The starting design is a 126-residue nanobody that sits against a helix and a neighbouring strand of its target, acylphosphatase from Dasania. Nothing here comes from a binding experiment: every structure and every outcome is a prediction.

Target sequence: MAEQLSTLHGFVSGKVQGVWFRAFTQQQALAANVCGWAKNLSDGRVEFMLSGAADDLLAVCKALHQGPEHARVDRVDVETLAYKELSGFQIR

Starting design: QVQLVESGGGLVQAGGSLRLSCAVSGRSVSLLPMGWFRQAPGKEREFVAGIVGVDGRTYVADSAKGRFTISRDNAKNSVYLQMDSLKPEDTALYYCAARESLNEDGYSEPEKYDYWGQGTQVTVSS

Computed backbone of the complex, before any changes:
Amino acid sequence: MAEQLSTLHGFVSGKVQGVWFRAFTQQQALAANVCGWAKNLSDGRVEFMLSGAADDLLAVCKALHQGPEHARVDRVDVETLAYKELSGFQIR
Amino acid sequence: QVQLVESGGGLVQAGGSLRLSCAVSGRSVSLLPMGWFRQAPGKEREFVAGIVGVDGRTYVADSAKGRFTISRDNAKNSVYLQMDSLKPEDTALYYCAARESLNEDGYSEPEKYDYWGQGTQVTVSS
């Protein structure tokens, strides 16, 4: 069944920059038909926005808790928002 | 706008059962961590049970463990609290609450919840 569209906004902490985390996020999002963006922050975190169907968003979010091979994910802080329509998946 | 409406409260004999419902509008329950809290007269609001986190893990307060079960129904966009083996000590105003954060930290802390229902009264007589 199609689910209500929604948006997740969050931050990933740990060894998450310089390990292809944003590209990993893009890969997961595109595979799950999720739009959004991922951005390296000056404090060492990765910020992300994900928009899509609820089950697709949860799948991407679960993948972010694991991260790509060379990352160490210490914490994913994420909140649900009302849907924001976004197109594609940008690395910022 | 997220809105929560509780139902299912009432008067029940000790040892009996009730099922509380929380109907959610404005957000999918699959992306909205939720908890049940209760408040007896003269006491602080206390955590009863929650379904939280990205993977929907459930927690039940020690005072309710083995007697209360939290569940959700995505098709009806609702969360339930099944209360069995009720005791007079369970008498309280029961609230459902929801939070935007999908983090599990603070799942038992009322101040971490962003949306609240108006409550449904549960009265357990001896």

Residues are numbered sequentially along each chain, without an antibody numbering scheme. The binder's CDR3 runs along the target strand from Arg75 to Thr80, pairing backbone to backbone with Val78 and Thr80. In CDR1, Arg27 rests on target Leu81, and Leu31 nestles among target Leu8, Ala54, Leu57 and Leu58. Val54 of CDR2 meets the target helix at Cys61, Lys62 and His65.

Each design is made from, and compared with, the best one so far, called the incumbent. Mutated residues always belong to the binder, and the partners they contact belong to the target.

## Design 1: position 105

Asp105 in CDR3 forms a salt bridge with target Arg75. What happens on changing Asp105 to Glu, which has the same charge and a longer reach?

The design is predicted to bind more weakly, and the starting design stays the incumbent. No reliable pose emerges, so the new contacts cannot be read. The extra methylene may misplace the carboxylate, which would mean that charge alone is not enough here.

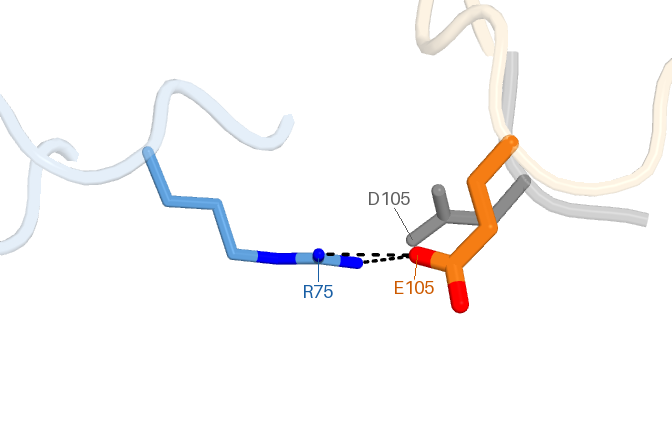
Asp105 to Glu beside target Arg75, with the old side chain in gray, the new one in orange and target residues in blue. Throughout, dashed lines are the polar contacts of just the one model drawn; the discussion ignores those that don't recur across predictions.

## Design 2: position 102

Leu102 hydrogen-bonds through its backbone to target Val78 and lies against Val78 and Thr80. How does the site respond to Leu102 to Phe?

Predicted binding is reduced, and the mutation is dropped. The complex cannot be placed with confidence. One plausible reading is that a rigid ring fits poorly where leucine sits close to the paired backbones.

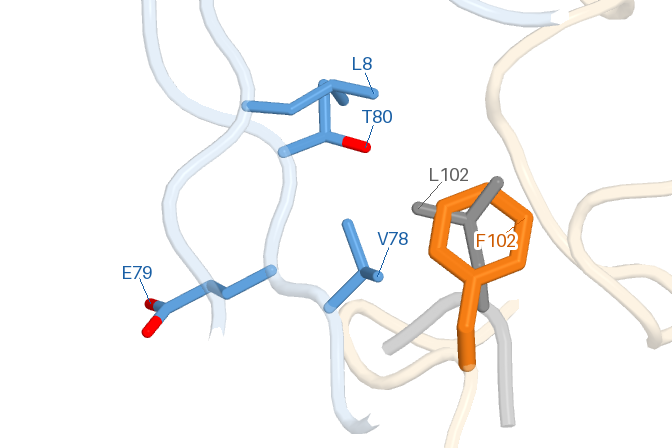
Leu102 to Phe, with target Leu8, Val78, Glu79 and Thr80.

## Design 3: position 28

Ser28 in CDR1 only grazes target Gln4 and Ala54. Does Ser28 to Gln make a difference?

Predicted binding is essentially unchanged, so serine stays. The glutamine leans on Gln4, and binder Asp55 picks up a salt bridge with target Lys62. These polar contacts may gain little over the interactions with water that they replace.

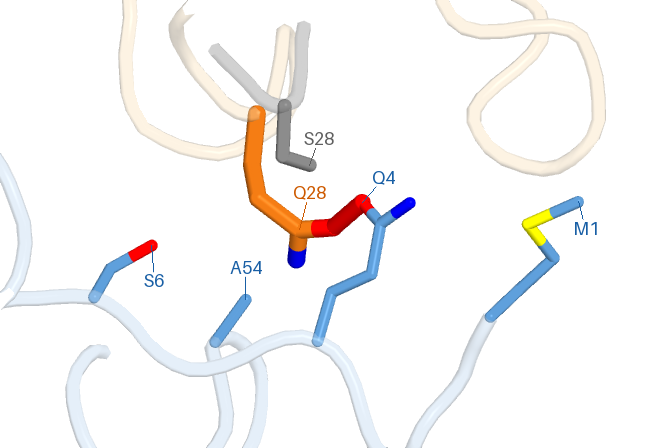
Ser28 to Gln, with target Met1, Gln4, Ser6 and Ala54.

## Design 4: position 100

Glu100 pairs its backbone with target Thr80, and its side chain lies near the like-charged Glu79. What follows from Glu100 to Arg?

This design is predicted to bind far more tightly and becomes the incumbent. Arg100 keeps the backbone bond and forms a salt bridge with Glu79. Binder Asn103 gains a hydrogen bond to the backbone of target Val76, while binder Val54 leaves Cys61. Relief of the repulsion between two carboxylates is a likely cause, though this design cannot separate that from the new salt bridge.

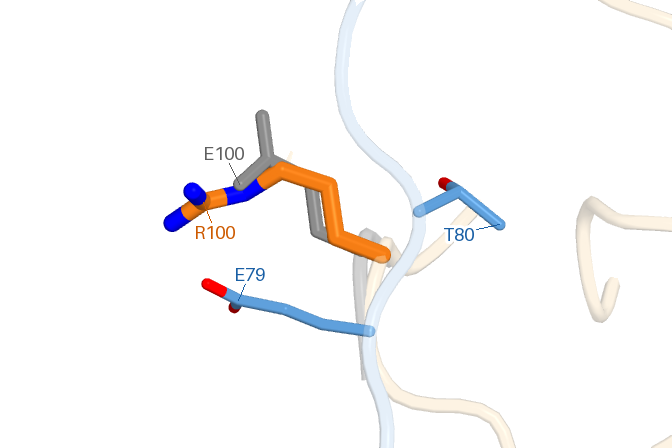
Glu100 to Arg, with target Glu79 and Thr80.

## Design 5: positions 26 and 102

Gly26 has no lasting target contact, while Leu102 now lies against Val78 and Glu79. How do Gly26 to Ala and Leu102 to Ile fare together?

The pair underperforms badly in silico and is discarded. Ala26 makes no steady contact either. Ile102 holds the backbone bond and the packing with Val78 but loses Glu79, and binder Leu31 gains contact with target Leu57. Branching next to the backbone may spoil the fit at 102, or alanine may restrict a loop that needs glycine's flexibility.

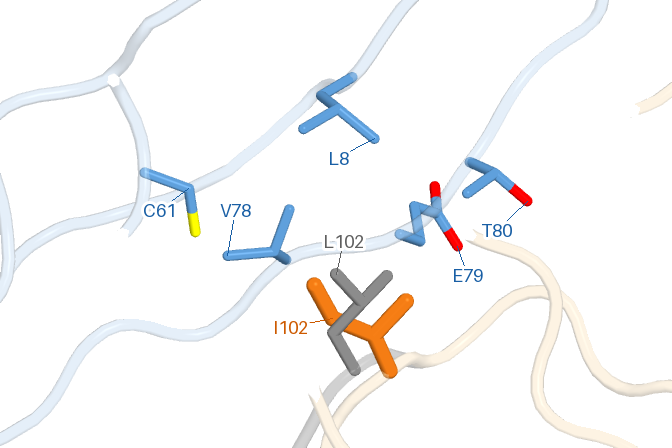
Leu102 to Ile, with target Leu8, Cys61, Val78, Glu79 and Thr80.

## Design 6: position 103

Asn103 hydrogen-bonds to target Asp77 and to the backbone of Val76 and Val78. What is the effect of Asn103 to Ile?

Predicted binding is sharply reduced, and asparagine is retained. Isoleucine rests on Asp77 but makes none of those hydrogen bonds. An amide can both donate and accept, whereas a hydrocarbon probably covers the strand's polar groups without satisfying them.

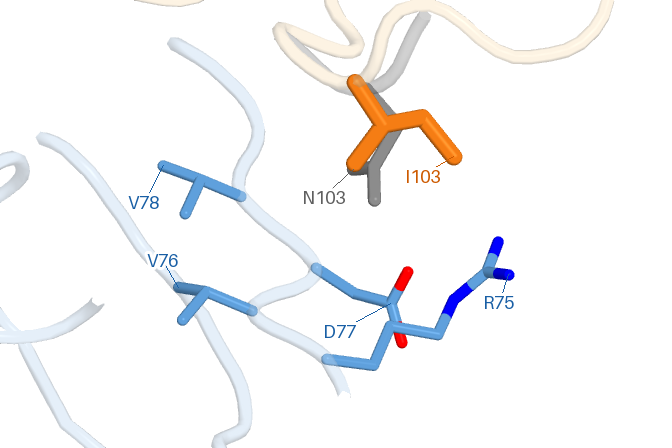
Asn103 to Ile, with target Arg75, Val76, Asp77 and Val78.

## Design 7: positions 27 and 100

Arg27 hydrogen-bonds to target Thr80 and rests on Leu81. Arg100 bridges to Glu79 and pairs its backbone with Thr80. What comes of Arg27 to Leu combined with Arg100 to Phe?

The design is predicted to bind much more weakly, so both arginines stay. No dependable pose is found. Neither replacement can make side-chain hydrogen bonds, a possible handicap around Glu79 and Thr80, but this design does not show how the loss is divided.

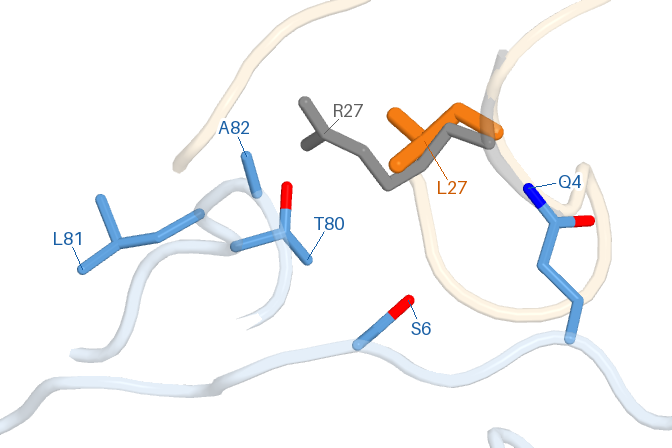
Arg27 to Leu, laid onto the earlier design's pose, with target Gln4, Ser6, Thr80, Leu81 and Ala82.

## Design 8: position 100

Arg100 engages target Glu79 through its charge and Thr80 through its backbone. How does the neutral, polar substitution Arg100 to Asn compare?

It performs about as well in silico, and the incumbent keeps its place. The salt bridge disappears while the backbone bond survives. Nearby, binder Arg27 trades its hydrogen bond to Thr80 for packing, Leu102 exchanges target Glu79 for Leu8, and Asn103 loses its bond to Val76. Since the bridge proves dispensable, the gain in design 4 probably comes mostly from removing the negative charge.

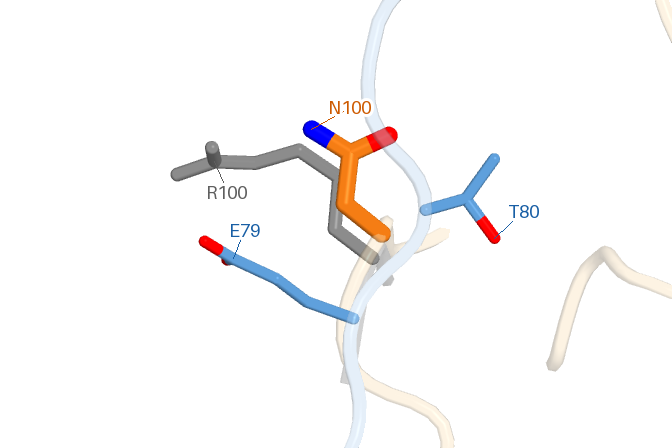
Arg100 to Asn, with target Glu79 and Thr80.

## Design 9: positions 27 and 105

Arg27 contacts target Thr80 and Leu81, and Asp105 pairs with Arg75 at the other end of the strand. What do Arg27 to Thr and Asp105 to Phe do together?

Predicted binding falls steeply, and neither is kept. Thr27 merely brushes Gln4, and Phe105 lies against Arg75 without a salt bridge. Binder Asn103 loses its bonds to the Val76 and Val78 backbone, and Leu102 slips off Glu79. The hold on the strand seems to loosen at both ends, though neither mutation is isolated.

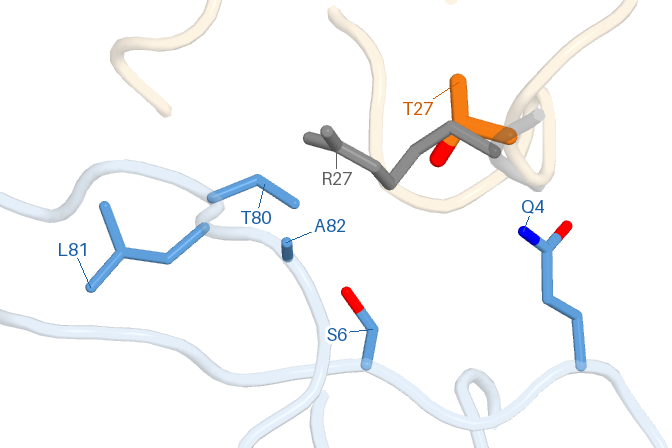
Arg27 to Thr, with target Gln4, Ser6, Thr80, Leu81 and Ala82.

## Design 10: position 100

Arg100 has its salt bridge to target Glu79 and its backbone bond to Thr80. What does Arg100 to Phe do alone?

The design underperforms in silico and is set aside. Phe100 keeps the backbone bond and packs against Thr80, but the bridge is gone. Binder Arg27 loses its bond to Thr80, and Leu102 exchanges Glu79 for Leu8. Asparagine is tolerated with similar losses, so the trouble may be a bulky nonpolar ring beside a carboxylate. The larger drop in design 7 suggests that replacing Arg27 adds a cost there.

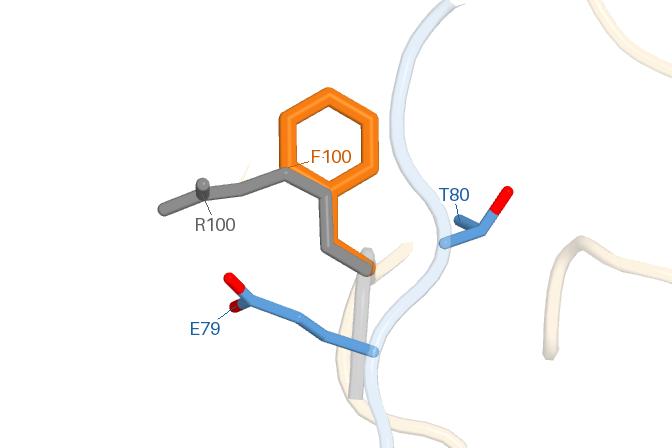
Arg100 to Phe, with target Glu79 and Thr80.

## Design 11: positions 30 and 105

Ser30 lightly touches target Ala54 and Leu58, and Asp105 bridges to Arg75. Where do Ser30 to Met and Asp105 to Tyr leave the design?

It is predicted to bind more weakly, and the incumbent stands. Met30 settles against target Ala54 and Asp55, and binder Leu31 reaches Leu57. Tyr105 rests on Arg75 without the bridge, and Asn103 loses its bonds to the target backbone, as in design 9. That recurrence hints that Asp105 steadies this end of CDR3, but methionine's own effect remains unknown.

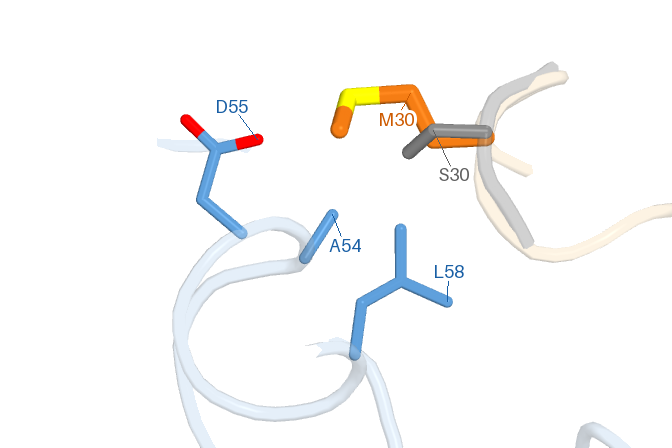
Ser30 to Met, with target Ala54, Asp55 and Leu58.

## Design 12: position 101

Ser101 makes only glancing contact with target Val78 and Glu79. Does Ser101 to Asn matter?

Predicted binding is reduced, so serine remains. Asparagine touches the same residues just as lightly, and binder Arg27 gains a backbone hydrogen bond with target Gln4. The contacts do not explain the decline.

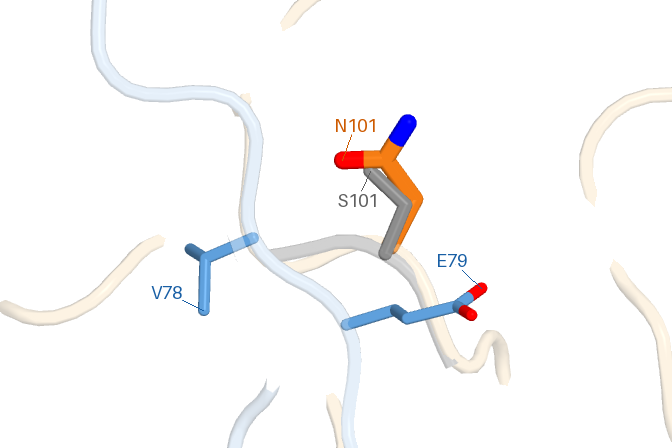
Ser101 to Asn, with target Val78 and Glu79.

## Design 13: positions 31 and 102

Leu31 sits among target Leu8, Ala54 and Leu58, and Leu102 lies along Val78 and Glu79. What results from Leu31 to Phe with Leu102 to Met?

The design underperforms by a wide margin in silico, and both leucines stay. Phe31 adds Leu57 to its partners, and binder Ser28 bonds to Gln4. Met102 keeps its hold on Val78 but loses Glu79, while Asn103 loses its bonds to the target backbone. Either substitution could be pushing CDR3 out of position, outweighing the added contacts.

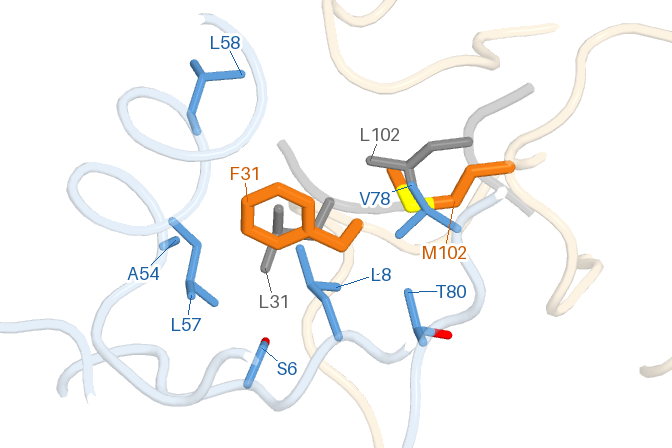
Leu31 to Phe and Leu102 to Met, with target residues including Leu8, Ala54, Leu57, Leu58 and Val78.

## Design 14: positions 28 and 30

Ser28 skims target Gln4 and Ala54, and Ser30 skims Ala54 and Leu58. What is the result of Ser28 to Ala together with Ser30 to Leu?

The design outperforms the incumbent in silico and replaces it, carrying both mutations forward alongside Arg100. Ala28 packs against Gln4 and makes a backbone hydrogen bond with it. Leu30 covers target Ala54, Asp55 and Leu58, and binder Leu31 reaches Leu57. Burying more of the helix's nonpolar surface is a plausible explanation, although the credit belongs to the pair.

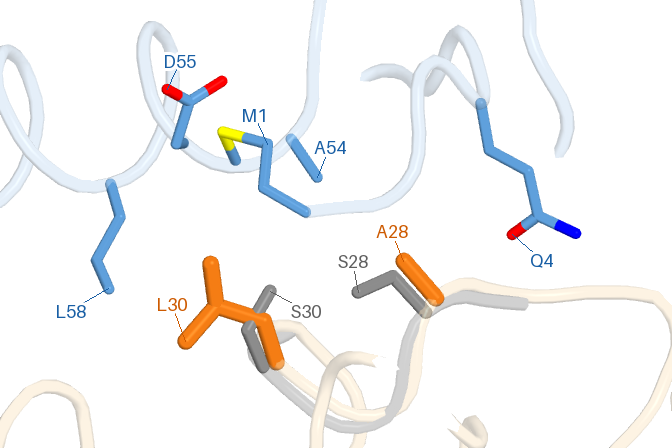
Ser28 to Ala and Ser30 to Leu, with target Met1, Gln4, Ala54, Asp55 and Leu58.

## Design 15: positions 55 and 58

In CDR2, the binder's Asp55 forms a salt bridge with target Lys62, and Thr58 has no stable partner. How do Asp55 to Phe and Thr58 to Lys affect the complex?

Predicted binding is about the same, and neither is adopted. Phe55 lies against Lys62 and His65, while Lys58 finds no steady contact. Binder Val54 exchanges target Leu58 for Cys61, Arg27 leaves Leu81, and Asn103 loses its bond to Val76. The new packing may simply offset what is lost.

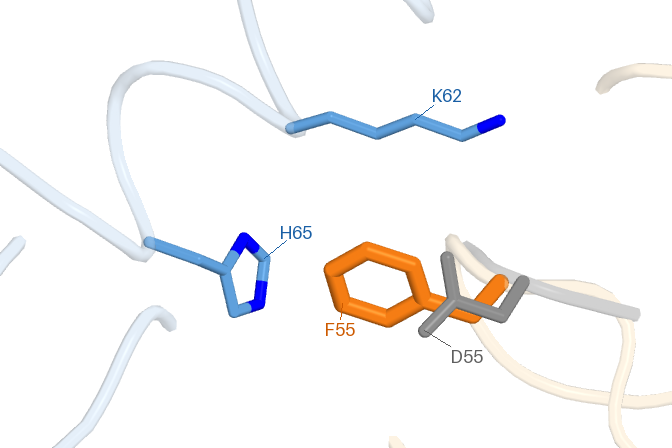
Asp55 to Phe, with target Lys62 and His65.

## Design 16: positions 58 and 109

Neither Thr58 in CDR2 nor Glu109 in CDR3 has a persistent target contact. What about Thr58 to Lys with Glu109 to Val?

Predicted binding is again effectively unchanged, and the incumbent holds. Neither new residue engages the target, though binder Arg27 loses its hydrogen bond to Thr80. The binder becomes more positive, but probably too far from the interface for it to count.

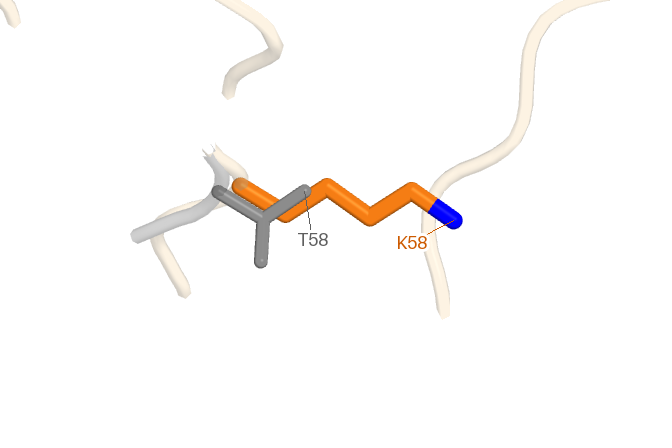
Thr58 to Lys, with no target residue close enough to be drawn.

## Design 17: positions 31 and 102

Leu31 now contacts target Ala54, Leu57 and Leu58. Leu102 pairs with the Val78 backbone and lies along Val78, Glu79 and Thr80. How do the isomeric swaps Leu31 to Ile and Leu102 to Ile behave?

The design is predicted to bind far more weakly and is not kept. It yields no trustworthy pose. With size and hydrophobicity conserved, side-chain shape or backbone preference is the likely issue. Ile102 also appears in design 5, which casts suspicion on it without isolating it.

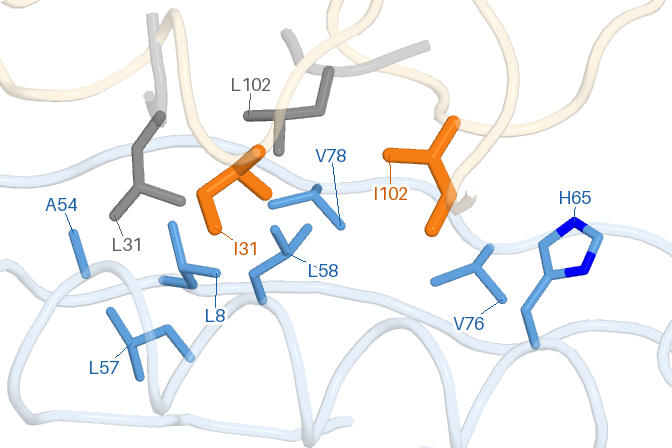
Leu31 to Ile and Leu102 to Ile, with target residues including Leu8, Leu57, Leu58, Val76 and Val78.

## Design 18: position 55

The binder's Asp55 still pairs with target Lys62. What does Asp55 to Phe do without an accompanying mutation?

The design roughly matches the incumbent in silico, and aspartate stays. Phe55 again lies on Lys62 and His65, and binder Val54 gains Cys61. Arg27 loses its bond to Thr80, and Asn103 its bond to Val76. This site appears to accept either a salt bridge or aromatic packing.

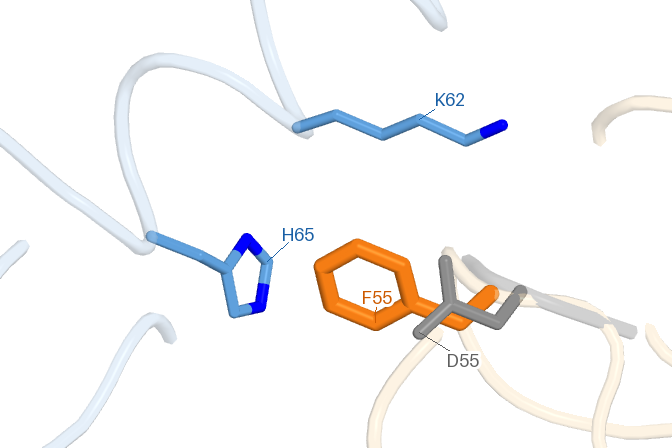
Asp55 to Phe, with target Lys62 and His65.

## What the predictions favor

The best overall is design 14, which carries Ser28 to Ala, Ser30 to Leu and Glu100 to Arg. Its modelled interface is a confident one, and it is predicted to bind far more tightly than the starting design.

Final design: QVQLVESGGGLVQAGGSLRLSCAVSGRAVLLLPMGWFRQAPGKEREFVAGIVGVDGRTYVADSAKGRFTISRDNAKNSVYLQMDSLKPEDTALYYCAARRSLNEDGYSEPEKYDYWGQGTQVTVSS

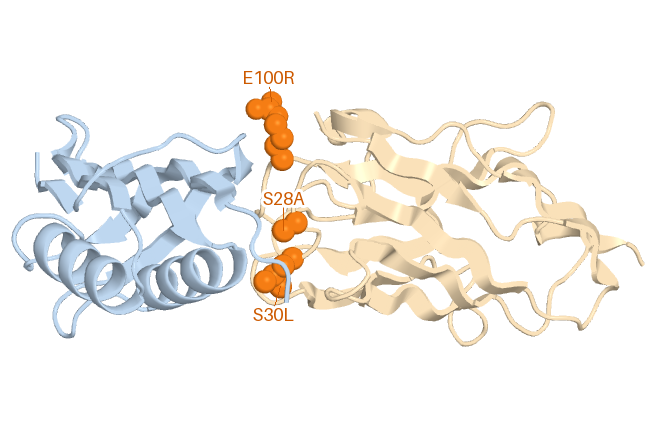
The whole final complex, with the target in pale blue, the binder in pale orange and the side chains that differ from the start as orange spheres.

The predictions favor a CDR3 that pairs with the target strand through the backbone at positions 100 and 102. Beside target Glu79, position 100 does best with a polar, non-acidic side chain: arginine and asparagine serve about equally, while phenylalanine and especially glutamate fall short. Leucine is preferred at 102, asparagine at 103 for its hydrogen bonds to the strand, and aspartate at 105 opposite target Arg75. Serine is favored over asparagine at 101.

In CDR1, the predictions favor Ala28 and Leu30 together, with Leu30 and Leu31 covering the helix around target Ala54 and Leu58. Arg27 and Leu31 seem worth keeping, though each is changed only alongside another mutation. Binder positions 55, 58 and 109 tolerate the substitutions tried. The changes to avoid are a negative charge next to target Glu79, hydrophobic residues in place of the strand's polar partners, and reshaping at 102 or 105, where even conservative swaps accompany weaker predicted binding.